Scientist: What surface of bacterial aspartate 1-decarboxylase does this nanobody cover? Here are the chains.

Target: MQRTVMKSKIHRATVTRADLHYEGSCSIDPELMRAADIVVGEQLHIVNVTNGSRAITYAIEGAPGEIALNGAMAHIGETGDTVILITYAQYDDAELATHTPRVVQVDAANRQRVKASVH

Starting nanobody: QVQLQESGGGLVQAGGSLRLSCTTSGFIFSVYVMSWFRQAPGEEREFVGAIDAVGSYADYADSVKGRFTISRDNAKNTFYLQMNSLKTEDTAVYYCAKGKRGYYNSDAATDYYWGQGTQVTVSS

Predicted complex (target, then binder):
């Protein structure tokens, strides 16, 4: 039996652009995508902390520091909103025994916070 | 297979302008960041700039900010480097690049697929 479990999240990122004129998606800084184990085209859940909206879309590559709500996703938030970007995967019991979700913390500029003692 | 082809290089006087193009195939162009790099003889490759997948935002090296503009046409699988107010220090081979695993400004050449390059020469 496989369970759907949170694989990763980018926690409390700042929306940098919301624009209806692009195809529906979420643009994400590729460094954050690597840190959160997100590949291009991967299903992405967006939770808007600021307004309570939720949506499902897919990830595409943005610019440095970019978190953008494109196309129809622009209806779920605006520039300056705080969001959580979440991915899920399917895990069997053996995989779950060693599974640790990847949590990426970011600052107000969407730069990854280092979990080491220097921060 | 990822293919990148630069064009539009040439000889230009200082203060002049050139527009480079990069035509792509072998991947879904519209969902990736694309980058421009340059390399002068005897120097390491230098980041010039990158543009996000939808074409709404571009990042630039400080040495070219305000003079260079990156744009893209996702319908044509092509992106561009408009170079204005060219200086002799802009003389280099210019490369378009697609990052592996989302790289766009990494020093490691193995992090990218590269075009063959196009020469830009700026005379004084």
């Amino acid at each position: 039996m496989q369970r759907t479990v949170m694989k990763s999240k980018i926690h409390r990122a700042t929306v940098t652009r919301a624009d209806l004129h692009y195809e529906g998606s979420c643009s994400i800084d590729p460094e954050l995508m690597r840190a959160a184990d997100i590949v291009v085209g991967e299903q992405l859940h967006i939770v808007n902390v600021t307004n309570g909206s939720r949506a499902i879309t897919y990830a595409i590559e943005g610019a440095p520091g970019e978190i953008a709500l494109n196309g129809a996703m622009a209806h779920i938030g605006e520039t300056g909103d705080t969001v959580i970007l979440i991915t899920y995967a399917q895990y069997d019991d053996a995989e779950l025994a060693t599974h640790t979700p990847r949590v990426v913390q970011v600052d107000a500029a969407n730069r990854q916070r280092v979990k080491a003692s220097v921060h | 297979q990822v293919q990148l082809q630069e064009s539009g290089g040439g000889l230009v006087q200082a203060g002049g302008s050139l527009r480079l193009s990069c035509t792509t195939s072998g991947f879904i162009f519209s969902v990736y960041v694309m980058s421009w790099f340059r390399q002068a003889p005897g120097e390491e490759r230098e980041f010039v700039g990158a543009i996000d997948a939808v074409g709404s935002y571009a990042d630039y090296a400080d040495s070219v900010k305000g003079r260079f503009t990156i744009s893209r046409d996702n319908a044509k699988n092509t992106f561009y480097l408009q170079m204005n107010s060219l200086k002799t220090e802009d003389t280099a081979v210019y490369y378009c690049a697609k990052g592996k695993r989302g790289y766009y400004n990494s020093d490691a050449a193995t992090d990218y697929y590269w075009g063959q390059g196009t020469q830009v020469t700026v005379s004084s």

Colleague: A patch of strands and loops with a helix alongside, mixing charged and hydrophobic side chains. Every structure and binding outcome here is computed, not measured. Numbering runs sequentially along each chain, without an antibody scheme. Each variant is made from and compared with the reference, the best design so far.

Scientist: What does p.Tyr103Gly do in CDR3, the nanobody's third binding loop?

Colleague: Predicted binding is weaker. Glycine removes an aromatic ring and may loosen the loop, but neither the start nor this variant can be placed reliably on the target, so contacts offer no explanation.

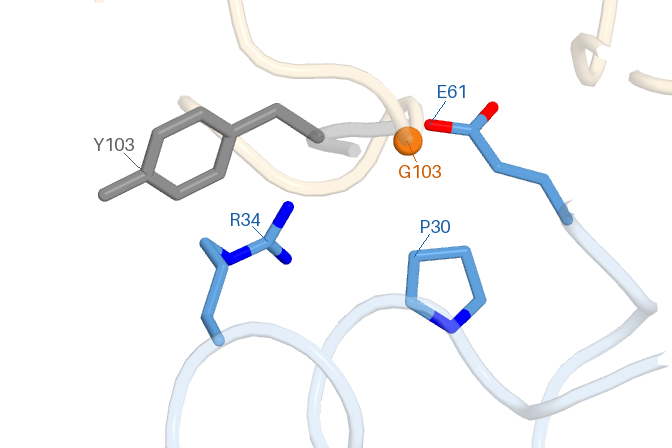
The p.Tyr103Gly replacement, old side chain gray and new residue orange, with target Pro30, Arg34 and Glu61 in blue. In every panel, a dashed line is a polar contact in that particular model; only those that persist from model to model count as bonds in the text.

Scientist: And p.Val31Arg + p.Ala53Tyr, in CDR1 and CDR2?

Colleague: The modelled interaction gets weaker. Both side chains grow and one gains a positive charge, but the docking remains uncertain and their effects cannot be separated.

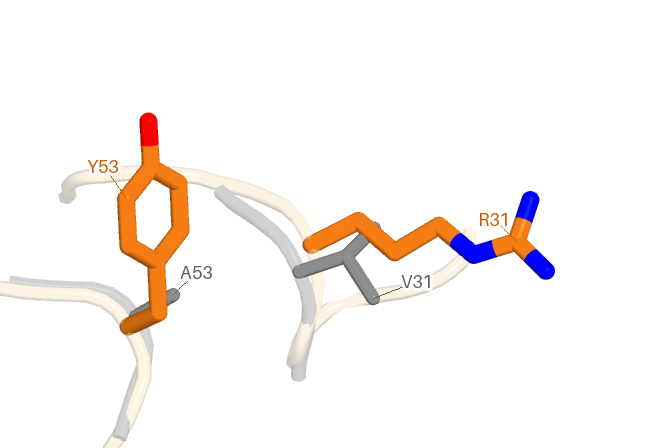
The p.Val31Arg + p.Ala53Tyr replacements, with the old binder laid onto the new pose and no target residue close enough to draw.

Scientist: What about p.Val33Trp in CDR1?

Colleague: It also weakens predicted binding. Tryptophan needs much more room than valine, though without a dependable pose, crowding is only a guess.

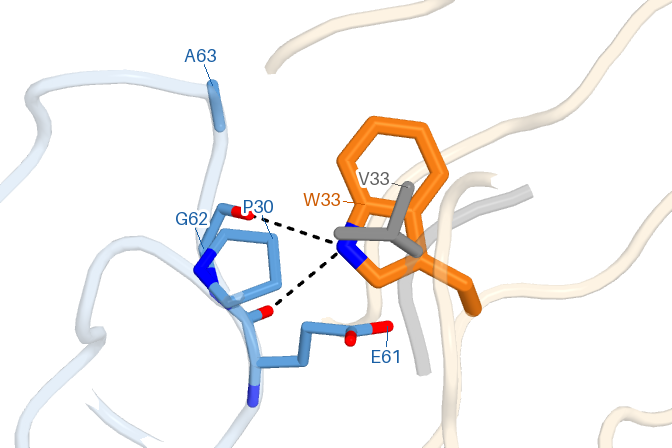
The p.Val33Trp replacement with target Pro30, Glu61, Gly62 and Ala63.

Scientist: How does p.Gly55Phe + p.Arg101Asp fare, in CDR2 and CDR3?

Colleague: The pair gives a weaker modelled interaction. A flexible glycine gains a ring and a positive charge turns negative, with no trustworthy contacts to show which matters.

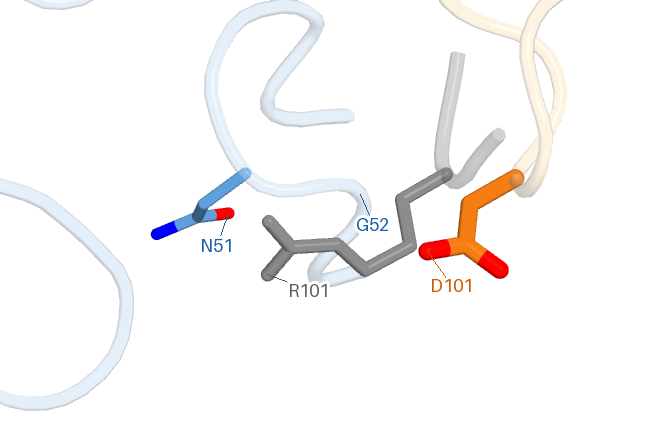
The p.Arg101Asp replacement with target Asn51 and Gly52, the old binder laid onto the new pose.

Scientist: And p.Arg101Asp alone?

Colleague: Predicted binding is again weaker. This charge-reversing replacement is therefore unfavorable by itself, although the unsettled pose leaves the reason open. The start remains the reference.

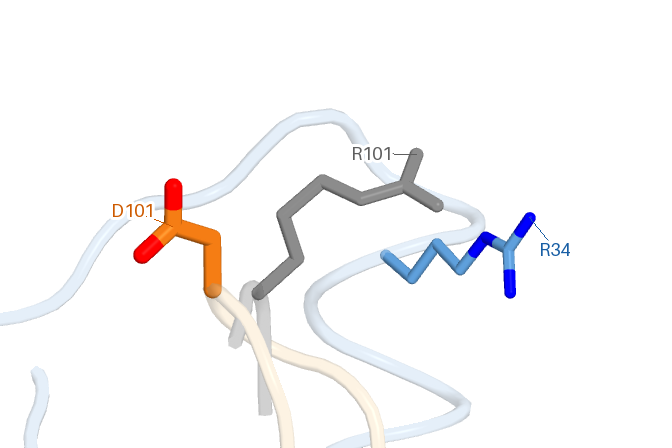
The p.Arg101Asp replacement with target Arg34.

Scientist: What happens with p.Asp52Ser + p.Tyr57Arg in CDR2?

Colleague: The modelled interaction gets much stronger, and this becomes the reference. The nanobody now has a well-defined position: its Ser52 rests against target Gly62, while its Arg57 lies against target Ala63 and hydrogen-bonds to the backbone of target Pro64. Removing a negative charge and adding a positive one plausibly suits a stretch bearing target Glu61 and Glu66, but neither replacement can take the credit alone.

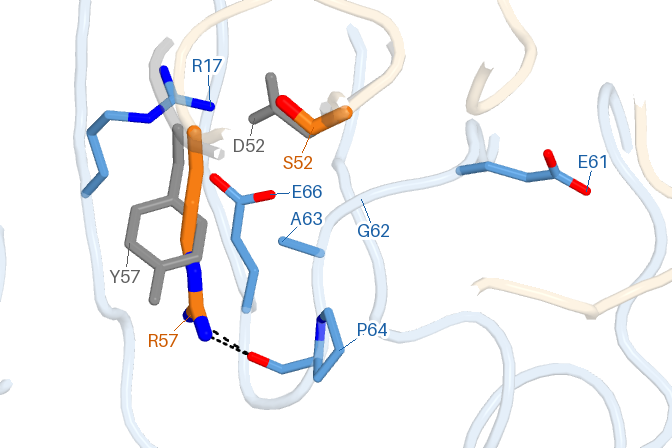
The p.Asp52Ser + p.Tyr57Arg replacements with target Arg17, Glu61, Gly62, Ala63, Pro64 and Glu66.

Scientist: From there, what does p.Tyr103Glu do in CDR3?

Colleague: Predicted binding is far weaker. Binder Tyr103 leans against Arg34 in the target's helix, and with glutamate the pose becomes uncertain. An acid might seem a natural partner for arginine, but the ring's broad surface probably serves better here.

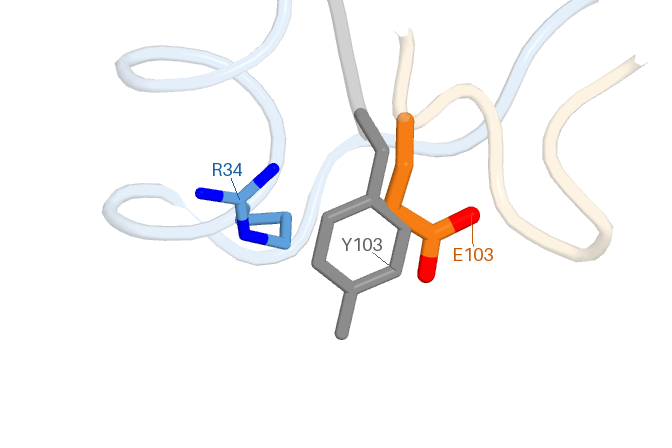
The p.Tyr103Glu variant laid onto the reference pose, with target Arg34.

Scientist: What about p.Val31Phe in CDR1?

Colleague: Predicted binding is much stronger, so the replacement is carried forward. Valine touches target Val40 and Ile60. Phenylalanine keeps those contacts and the backbone-to-backbone hydrogen bond with target Glu61, and also reaches target Gly41 and Tyr58. The larger ring seems to cover this hydrophobic patch more fully. Binder Ala53 gains packing against target Glu61 too.

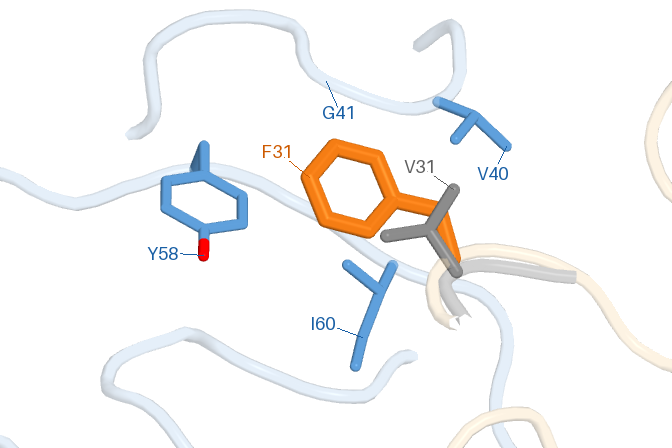
The p.Val31Phe replacement with target Val40, Gly41, Tyr58 and Ile60.

Scientist: And p.Ala53Tyr by itself, in CDR2?

Colleague: The modelled interaction gets far weaker. Binder Ala53 nestles against target Ile60 and Glu61, its backbone hydrogen-bonded to that of the glutamate. With tyrosine, no reliable placement emerges. Where backbones approach so closely, there is probably no room for a ring.

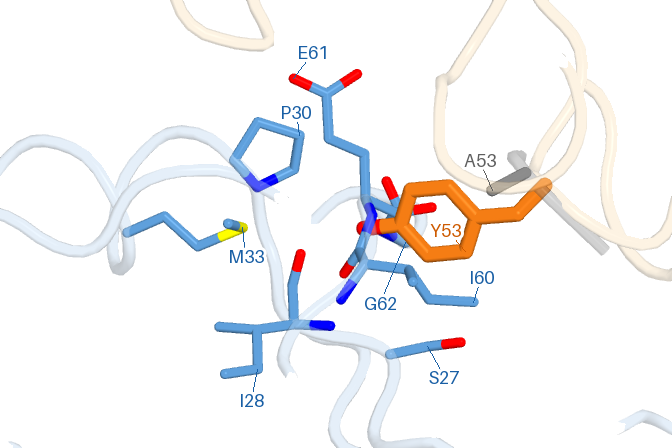
The p.Ala53Tyr variant laid onto the reference pose, with target residues including Ser27, Met33, Ile60 and Glu61.

Scientist: How does p.Gly102Asp + p.Tyr104Ile fare in CDR3?

Colleague: It leaves predicted binding much weaker. In the reference, the backbone of binder Gly102 hydrogen-bonds to target Arg34 and Glu61, and binder Tyr104 covers target Ala63 and Pro64. The variant no longer docks convincingly. Aspartate may be repelled by the target's glutamate, or isoleucine may be a poor substitute for the flat ring, or both.

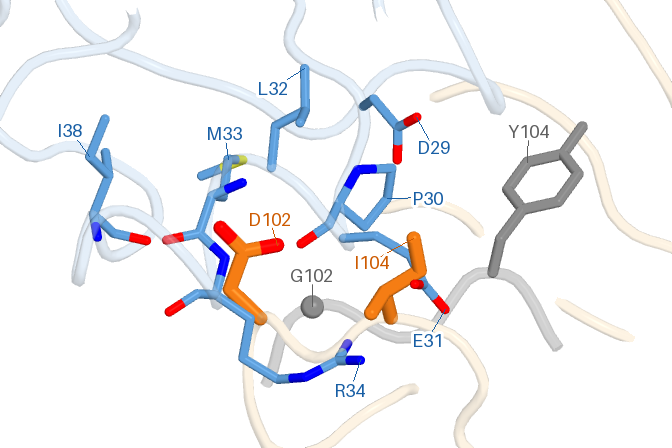
The p.Gly102Asp + p.Tyr104Ile variant laid onto the reference pose, with target Asp29 through Arg34 and Ile38.

Scientist: What does p.Val33Gly do in CDR1?

Colleague: The modelled interaction gets stronger, making this the reference. Glycine gives up valine's packing against target Glu61 but keeps the backbone hydrogen bond to it. Elsewhere, binder Ser52 gains contact with target Ala63, and binder Arg57 settles against target Pro64. Binder Arg101 trades a salt bridge with target Asp37 for a backbone hydrogen bond to target Arg34, while binder Ser56 lets go of target Arg17 and Tyr22. Removing the side chain may let the loops seat better, which fits tryptophan's earlier result.

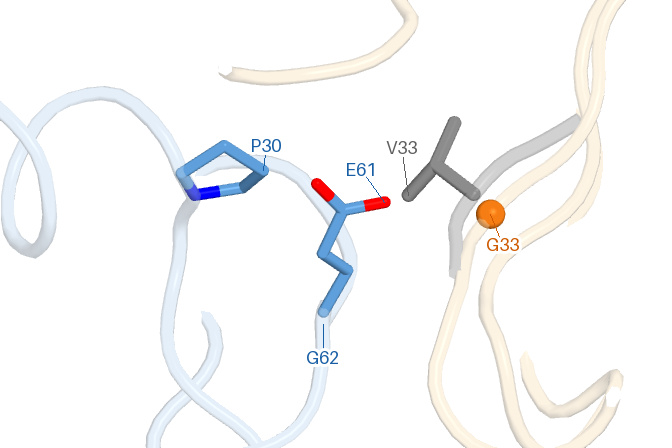
The p.Val33Gly replacement with target Pro30, Glu61 and Gly62.

Scientist: And next door, p.Tyr32Thr?

Colleague: Predicted binding is weaker. Binder Tyr32 lies across target Val40 and Glu61, whereas threonine only grazes the glutamate. It is apparently too short to span that surface.

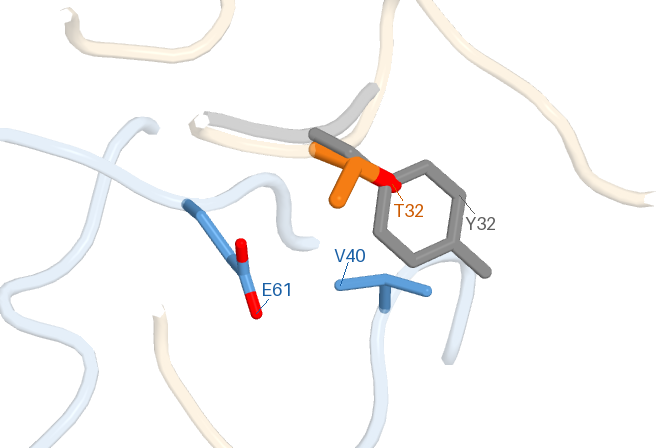
The p.Tyr32Thr replacement with target Val40 and Glu61.

Scientist: What about p.Arg57Tyr + p.Asn105Gly, in CDR2 and CDR3?

Colleague: Together they make the modelled interaction much weaker. Tyrosine still meets target Ala63 and Pro64 but lacks arginine's hydrogen bond to the proline's backbone. Glycine loses asparagine's hydrogen bond and packing with target Glu31. Binder Ser52, Arg101 and Tyr103 also lose contacts, although binder Tyr104 gains a hydrogen bond to the backbone of target Gly62. The lost polar anchors probably matter, but each replacement's share is unknown.

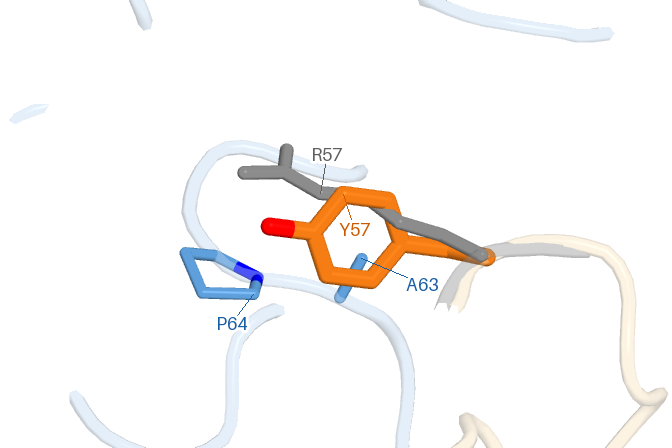
The p.Arg57Tyr replacement with target Ala63 and Pro64.

Scientist: How does p.Phe31Tyr + p.Arg57Leu fare, in CDR1 and CDR2?

Colleague: Predicted binding comes out weaker. Tyrosine preserves phenylalanine's contacts, while leucine merely brushes target Ala63 and loses both packing and the hydrogen bond at target Pro64. That points toward binder position 57, though a cost from tyrosine's added hydroxyl cannot be excluded.

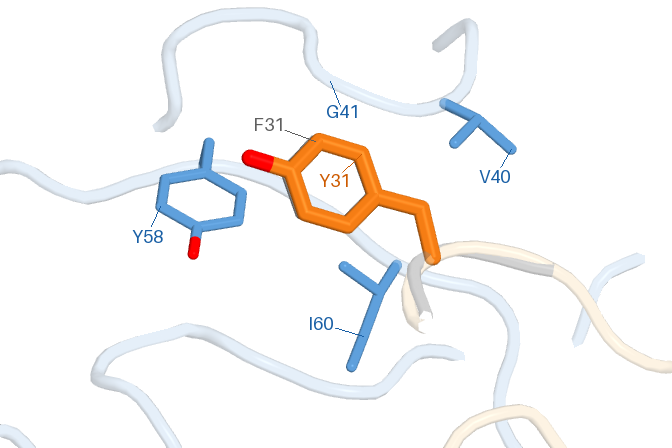
The p.Phe31Tyr replacement with target Val40, Gly41, Tyr58 and Ile60.

Scientist: And p.Gly102Arg in CDR3?

Colleague: The modelled interaction gets far weaker. Glycine's backbone hydrogen-bonds to target Glu61, whereas the arginine variant has no dependable pose. Since the variant carrying aspartate here also suffers, limited room or backbone shape seems a likelier cause than charge.

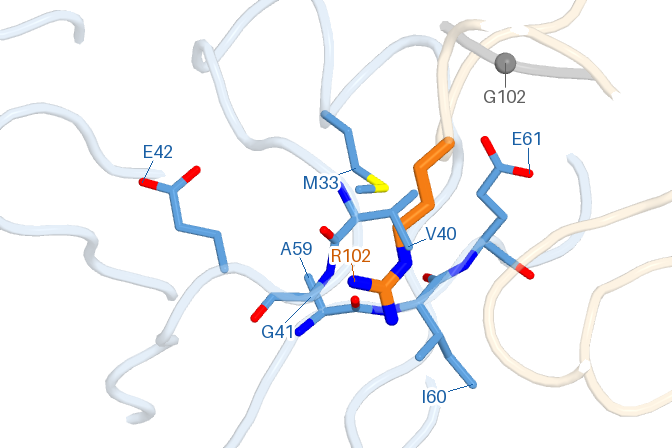
The p.Gly102Arg variant laid onto the reference pose, with target residues including Met33, Val40, Glu42 and Glu61.

Scientist: Which design ranks best overall?

Colleague: The one carrying p.Val31Phe + p.Val33Gly + p.Asp52Ser + p.Tyr57Arg. Its predicted binding is much stronger than the start's, and its interface is modelled with confidence.

Final nanobody: QVQLQESGGGLVQAGGSLRLSCTTSGFIFSFYGMSWFRQAPGEEREFVGAISAVGSRADYADSVKGRFTISRDNAKNTFYLQMNSLKTEDTAVYYCAKGKRGYYNSDAATDYYWGQGTQVTVSS

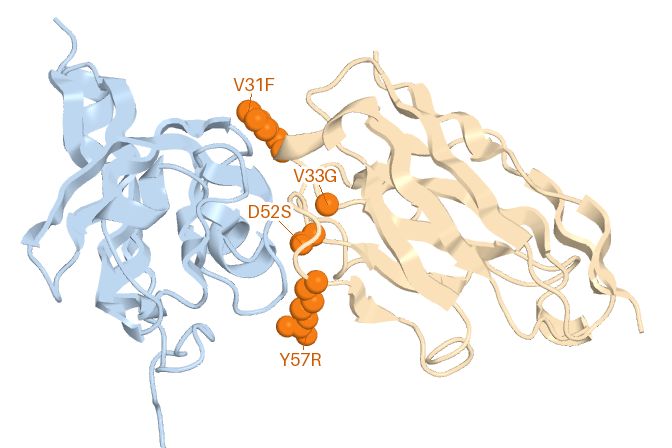
The whole final complex, target pale blue and binder pale orange, with side chains that differ from the start as orange spheres.

Scientist: So what does this target want from a binder?

Colleague: The predictions favor small residues around target Glu61, which hydrogen-bonds with the binder's backbone at Phe31, Gly33, Ala53 and Gly102. Beside them, they favor rings: binder Phe31 over target Val40, Tyr58 and Ile60, binder Tyr32 alongside, and binder Tyr103 and Tyr104 against target Pro30.

They also favor small, neutral Ser52 and long, hydrogen-bonding Arg57 on the binder, facing the target's Gly62 to Pro64 loop, and polar binder Asn105 facing target Glu31. The evidence for these, as for binder Tyr104, comes only from paired replacements.

On these predictions, avoid bulk at binder positions 33, 53 and 102, acids at 101 and 103, and removing the rings at 31, 32 and 103.